Researcher: The target is a KH domain protein from Candidatus Micrarchaeota: MTEFVKIPIERIKVFVGKDGSTKKKLEKKCNVEFNIDSDGDVELIGDPADIFFARDIVKAIGRGFTPEEALRLLEHDYGLYIIPLKDYAHSEKAITRLKGRVIGEKGKIKYNIEEATDSLISIYGNTIAIIAKIDTMEYAKEAIGMLIDGARHTSVLGYLAKTKREIWEARLKGHN

The starting antibody Fv, numbered sequentially along its heavy (H:) and light (L:) chains, is: VH: QVQLVQSGAEVKKPGSSVKVSCKASGYTFTRHLIHWVRQAPGQGLEWMGWINAREDNTQYNEKFKGRVTITADKSTSTAYMELSSLRSEDTAVYYCARFDFMLNYWGQGTTVTVSS VL: DIQMTQSPSSLSASVGDRVTITCKASQNIFALLAWYQQKPGKAPKSLISSASILQSGVPSRFSGSGSGTDFTLTISSLQPEDFATYFCQQVMLDPPTFGQGTKVEIK

The two are predicted to dock like this:
């Protein structure tokens, strides 16, 4: 089985690593073979089920996640979601402002979203990408959506505090 | 087990600097902020700053105004706090703590005594 | 900066008593409030995050409540090992300020 995923040229070095060491590690972890060209086209060769998971790992690396971060997608119930910022802003200046709102001062808002939802967030180029468990992905998407819509950072922090309580209460009732 | 282990007690002269280490284990070091908090004898808790080791971002308490520097070494999972131009009122126990919507795990504390 | 004011500054109580400590923020902090316990010569210990979420290993006699500006830590039946100083902290804005502390003494 073979499939192709394109990543930005600037991410090839991250994907391959020193002397190909990162690519070899990813091949072992994903149980697929990767062939990458100078244009960032990644060929995935393996069983269909393995390729299905490996696709998202390659995409995540392309959207600015480190290989170590992307490998979390192999863990139970983790998924990748990519928000294209061009759907919400039509100039480079407007996109930069949206990115700044999601990051927050010294990265604090992004950190708080990641902590509350046990997620990883990458802001790269014209996308915001999320790696999260399926049960908390919608909370992370909502928090980012609030920021895109212009909500104050303190309001988003209030939402995240409520979210942590809701998750905590659900787990006490045995809803894992 | 999450654990933060700090360097040992220091005795310093006014005008010198101190650098306290905080070695983290039992969790992914880059996933959580490390805060630094101090406590003078008989006093309350005073926040000094934090570091995000993943992003290498810091925030400092304005009170220290350039006297504090917080760094991290990802390869050793160790955070550092350096306080320069020491004064006698800097005599305190210095703590590192991991942040997750609170300071949920604390180091054992490092006593820094500043005396002439 | 957000100021955090605890009441009382100290109290004495007997084993088995219900103890209530309050913490007031100078502005709305939603539920972004933490409680800590500190015994002499030791680092603070985490008790409660987000105003009401009990931390792992903390006895169920501890509870937290409140939102906005007014928060309460309650010990439903005081035990000898609860002799300590208790601190609140807001974690909404930097600097994440602490209350001045409440010393609980066992009679």

Modeller: Every structure and every effect on binding here is computed, not measured.

Researcher: The first round is L:A31E in CDR-L1, where the alanine makes no steady target contact. Is predicted binding better or worse than for the starting design?

Modeller: Neither; it looks about equal. The glutamate forms a salt bridge with the target's R165, but this brings no clear gain, and the start remains the running best.

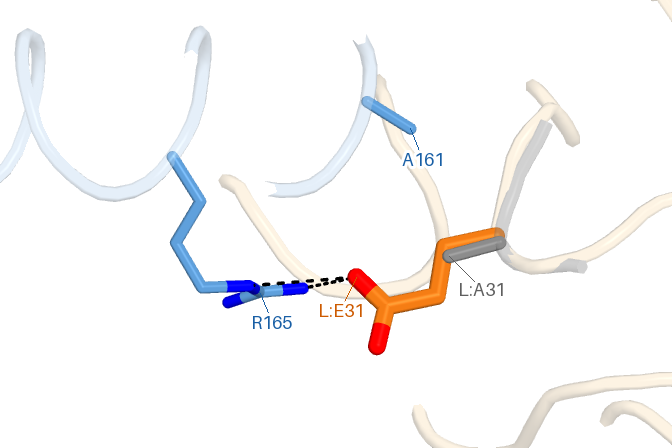
L:A31E near A161 and R165, with the old side chain gray, the new one orange and target residues blue. Here and below, any dashes link polar atoms that lie close in one sampled model; only those that persist from model to model count as bonds in the text.

Researcher: H:E55 in CDR-H2 forms a salt bridge with the target's K110. What is H:E55Y likely to do to binding?

Modeller: Likely diminish it sharply. The variant has no reliable modelled pose. Tyrosine removes the negative charge and adds bulk, and either could be responsible.

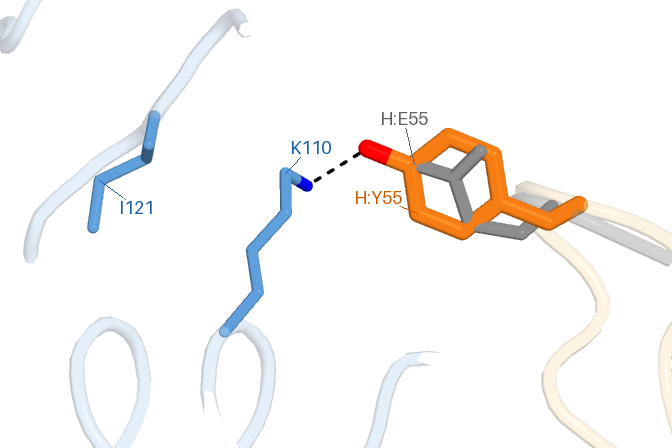
H:E55Y with target residues K110 and I121.

Researcher: Next door, H:R54 makes salt bridges with the target's E69 and E114, while lying near the like charge of K110. Would H:R54N be considered affinity-maturing?

Modeller: No, predicted affinity stays about flat, so the arginine is kept. Asparagine makes no lasting contact. Perhaps relief from the repulsion with K110 offsets the lost bridges.

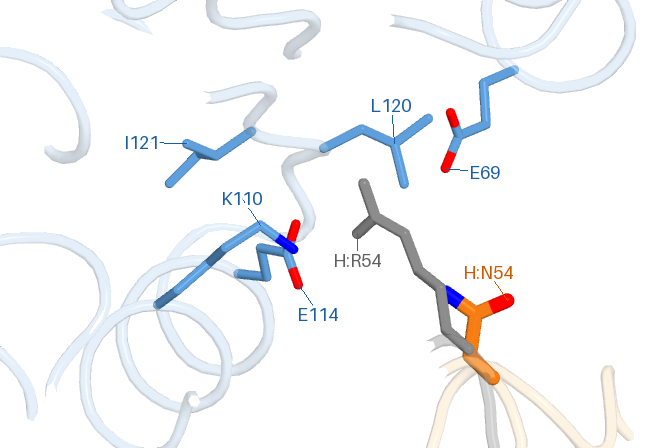
H:R54N with target residues E69, K110 and E114.

Researcher: H:E55Q changes the glutamate that pairs with K110. Choose one label: beneficial, detrimental or neutral.

Modeller: Strongly detrimental in the prediction, with no dependable pose. Glutamine is nearly the same shape as glutamate but uncharged, which suggests the charge itself matters.

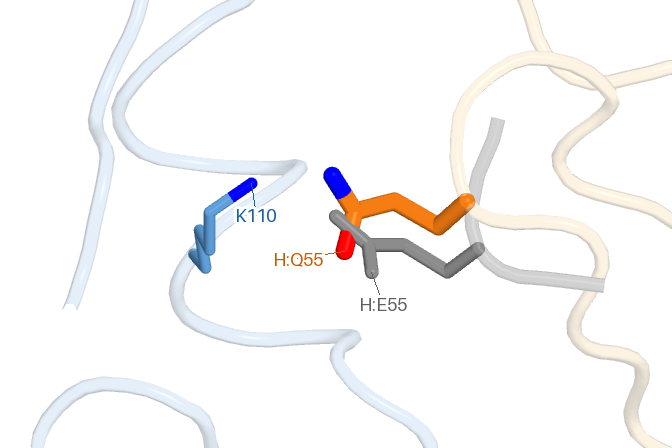
H:E55Q with target residue K110.

Researcher: L:F30 in CDR-L1 rests against the target's helical residues T154 and G158. Claim: the L:F30N variant binds better than the running best. Agree or disagree?

Modeller: Disagree; it is predicted to bind worse. Asparagine still touches G158 and hydrogen-bonds to the T154 backbone, but the hydrogen bond from L:S52 to R165 disappears. Glycine leaves the helix surface open, and a broad nonpolar ring probably covers it better than a small amide.

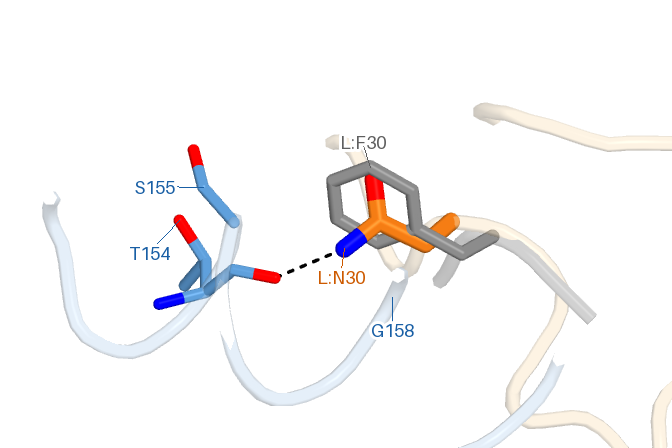
L:F30N with target residues T154, S155 and G158.

Researcher: H:R54W replaces the arginine that bridges to E69 and E114. Does that leave binding better or worse than the running best?

Modeller: Far worse, by the prediction, and the binder cannot be placed with confidence. Asparagine gave up the same bridges without apparent cost, so the likelier problem is a bulky, rigid ring among charged side chains.

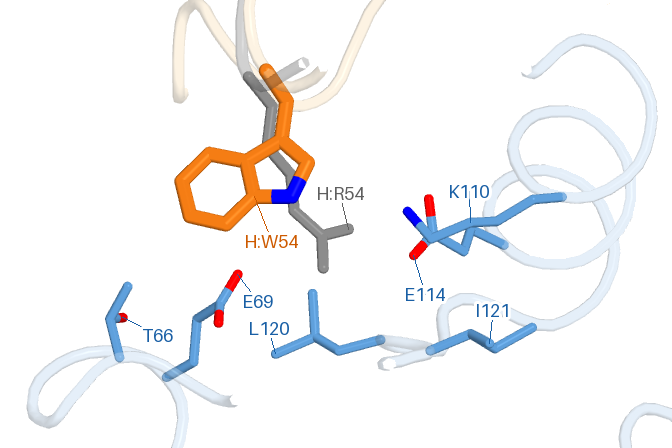
H:R54W with target residues E69, K110, E114 and I121.

Researcher: L:D94 in CDR-L3 forms a salt bridge with the target's K108. What is the likely effect of L:D94R?

Modeller: Likely much weaker binding. No trustworthy pose emerges. Reversing the charge removes the lysine's partner and would presumably add repulsion from both K108 and nearby K106.

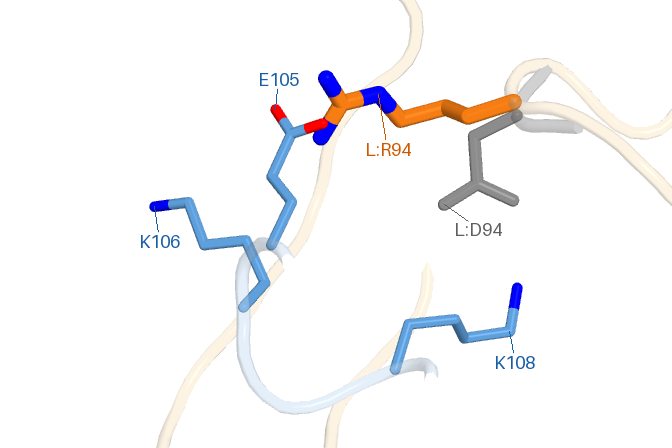
L:D94R laid onto the earlier design's pose, with target residues E105, K106 and K108.

Researcher: H:Q59 in CDR-H2 only grazes the target's loop residues E105 and K106. Would H:Q59P mature affinity?

Modeller: No, it severely erodes predicted affinity, leaving the pose uncertain. Such faint contacts hardly explain that. Proline restricts the backbone and lacks an amide hydrogen, so it may distort the segment supporting H:E55 and H:N57.

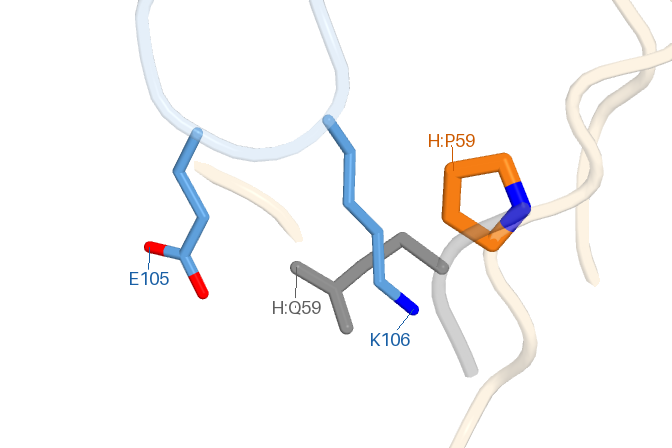
H:Q59P with target residues E105 and K106.

Researcher: H:E55W puts tryptophan in place of K110's salt-bridge partner. Is that beneficial, detrimental or neutral?

Modeller: Highly detrimental as modelled, without a convincing pose. Tyrosine, glutamine and tryptophan differ in size and polarity but fare alike, so the missing negative charge is the simplest explanation.

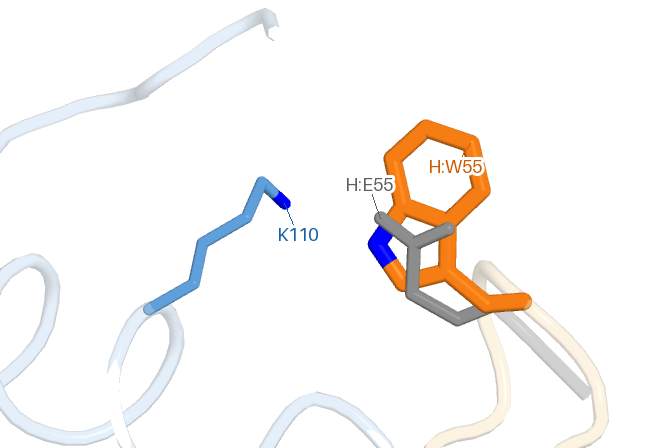
H:E55W laid onto the earlier design's pose, with target residue K110.

Researcher: H:F101 in CDR-H3 nestles among the target's N112, E115, A116, L160 and K164. Claim: H:F101K makes a better binder. Do you agree?

Modeller: I disagree; it is expected to bind far worse, and no firm pose is found. The phenyl ring fills a space between two helical stretches. Lysine probably fills it poorly and, despite nearby E115, would bring a positive charge into a partly nonpolar site beside K164.

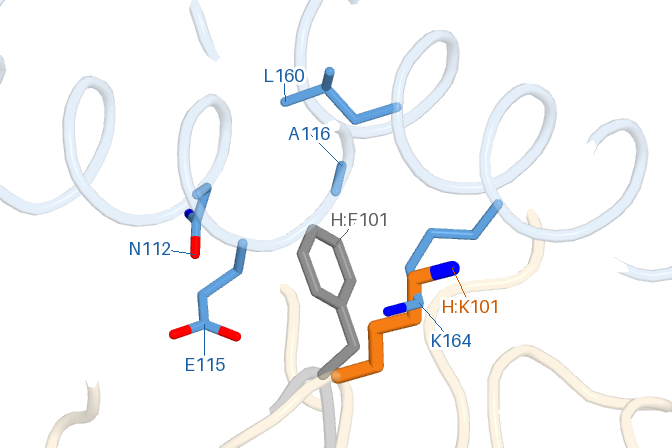
H:F101K laid onto the earlier design's pose, with target residues N112, E115, A116, L160 and K164.

Researcher: L:D94Q swaps the aspartate paired with K108 for a neutral amide. Better or worse than the running best?

Modeller: Much worse in the model, with the binder's placement unresolved. Glutamine adds no positive charge, so repulsion is not needed to explain the losses at this position. Both variants point to the salt bridge with K108.

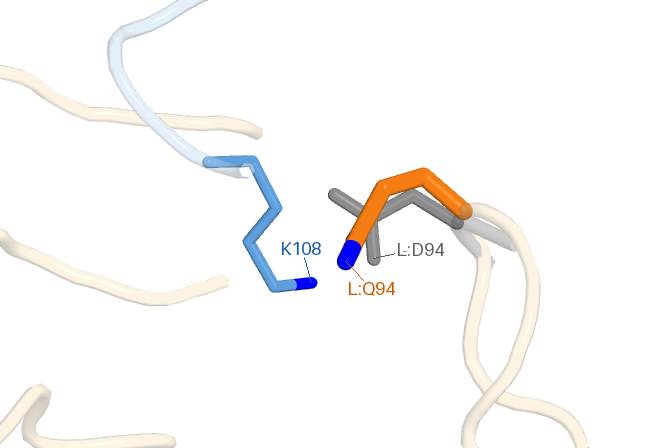
L:D94Q laid onto the earlier design's pose, with target residue K108.

Researcher: L:I53 in CDR-L2 lies against the target's R165 and W168. What is L:I53R likely to do?

Modeller: Likely reduce binding greatly, and it yields no credible pose. Isoleucine suits the tryptophan ring and the nonpolar stem of R165. Arginine probably spoils that fit while adding positive charge near K164 and R165.

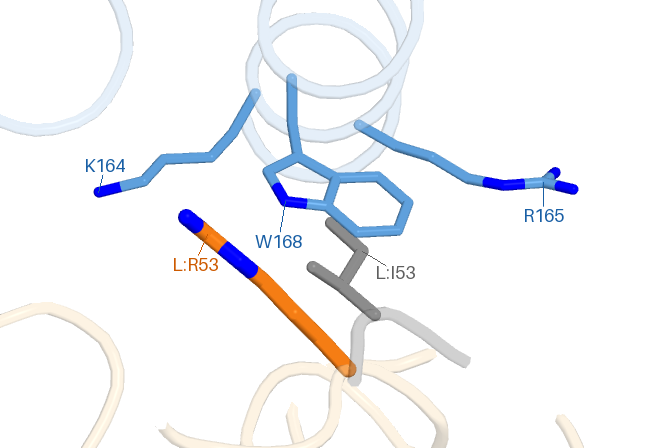
L:I53R with target residues K164, R165 and W168.

Researcher: H:M102 in CDR-H3 has no stable contact with the target. Would H:M102I count as affinity-maturing?

Modeller: Yes, predicted affinity improves, and this becomes the running best. The contacts don't explain it: isoleucine makes no steady contact either, and H:F101 loses its packing against L160. The branched side chain might help hold the loop in shape, but that is conjecture.

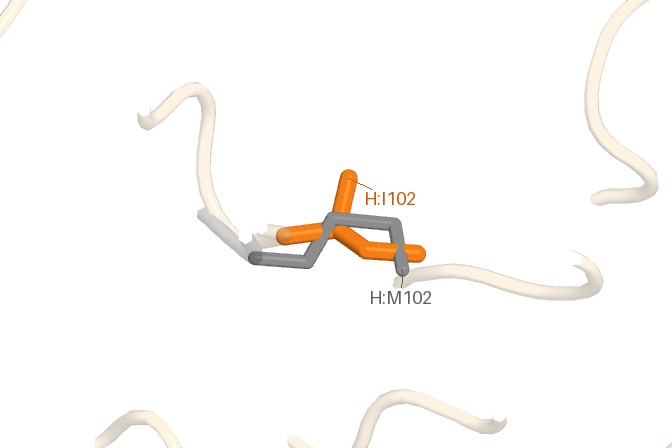
H:M102I, with no target residue close enough to be drawn.

Researcher: In this running best, L:A31 just brushes R165. Which label fits L:A31E here: beneficial, detrimental or neutral?

Modeller: Strongly beneficial in the prediction, so it joins H:M102I in the running best. The glutamate forms a salt bridge with R165, while a backbone hydrogen bond from H:T58 to K106 and the packing of L:L32 on L157 are lost. The same bridge formed in the first round without a clear gain, so its value seems to depend on H:M102I. Perhaps the binder sits a little differently, though the contacts don't settle why.

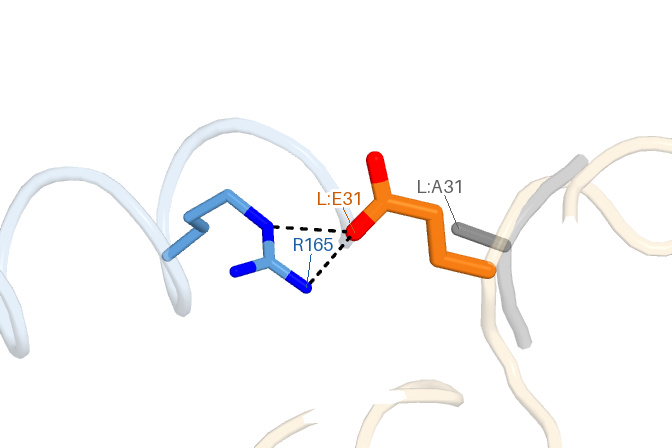
L:A31E with target residue R165.

Researcher: L:F30Y adds a hydroxyl to the ring that lies on T154 and G158. Claim: this variant binds better than the running best. Agree or disagree?

Modeller: Disagree; its predicted binding is worse, so phenylalanine stays. Tyrosine keeps the contact with G158 but loses T154. Together with the asparagine result, this suggests the site prefers a wholly nonpolar ring.

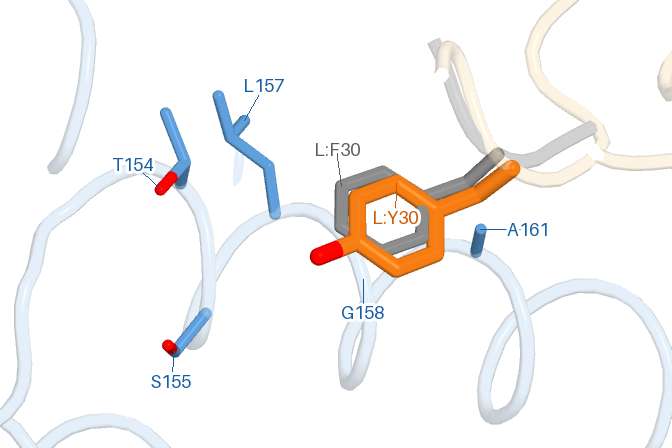
L:F30Y with target residues T154, L157, G158 and A161.

Researcher: Which design is best overall?

Modeller: H:M102I+L:A31E, which has a confidently modelled interface and is predicted to bind far better than the start. Its sequence is: VH: QVQLVQSGAEVKKPGSSVKVSCKASGYTFTRHLIHWVRQAPGQGLEWMGWINAREDNTQYNEKFKGRVTITADKSTSTAYMELSSLRSEDTAVYYCARFDFILNYWGQGTTVTVSS VL: DIQMTQSPSSLSASVGDRVTITCKASQNIFELLAWYQQKPGKAPKSLISSASILQSGVPSRFSGSGSGTDFTLTISSLQPEDFATYFCQQVMLDPPTFGQGTKVEIK

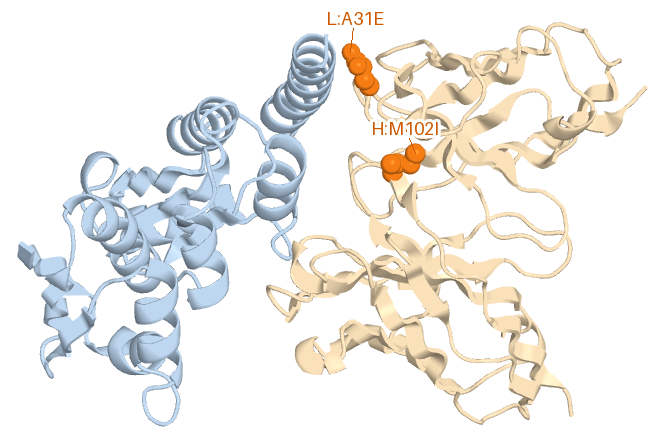
The final complex, with the target pale blue, the binder pale orange and the side chains that differ from the start as orange spheres.

Researcher: What does this target want from a binder?

Modeller: The predictions favor acidic side chains facing its basic residues: H:E55 for K110, L:D94 for K108 and L:E31 for R165. That last pairing helps only alongside isoleucine at H:102, just off the interface.

They also favor nonpolar packing on the target's helices: H:F101 among N112, E115, A116 and K164, L:F30 on T154 and G158, and L:I53 against R165 and W168. H:L33 and H:F99 hold Y111, H:W50 lies against K106 and K108, and H:R31 and H:D100 pair with D118 and K164, although no round tests these five positions. H:R54 appears less critical, since asparagine does about as well.

The predictions argue against removing the negative charge at H:55 or L:94, putting positive charge at H:101 or L:53, and making L:30 more polar. They also disfavor tryptophan at H:54 and proline at H:59.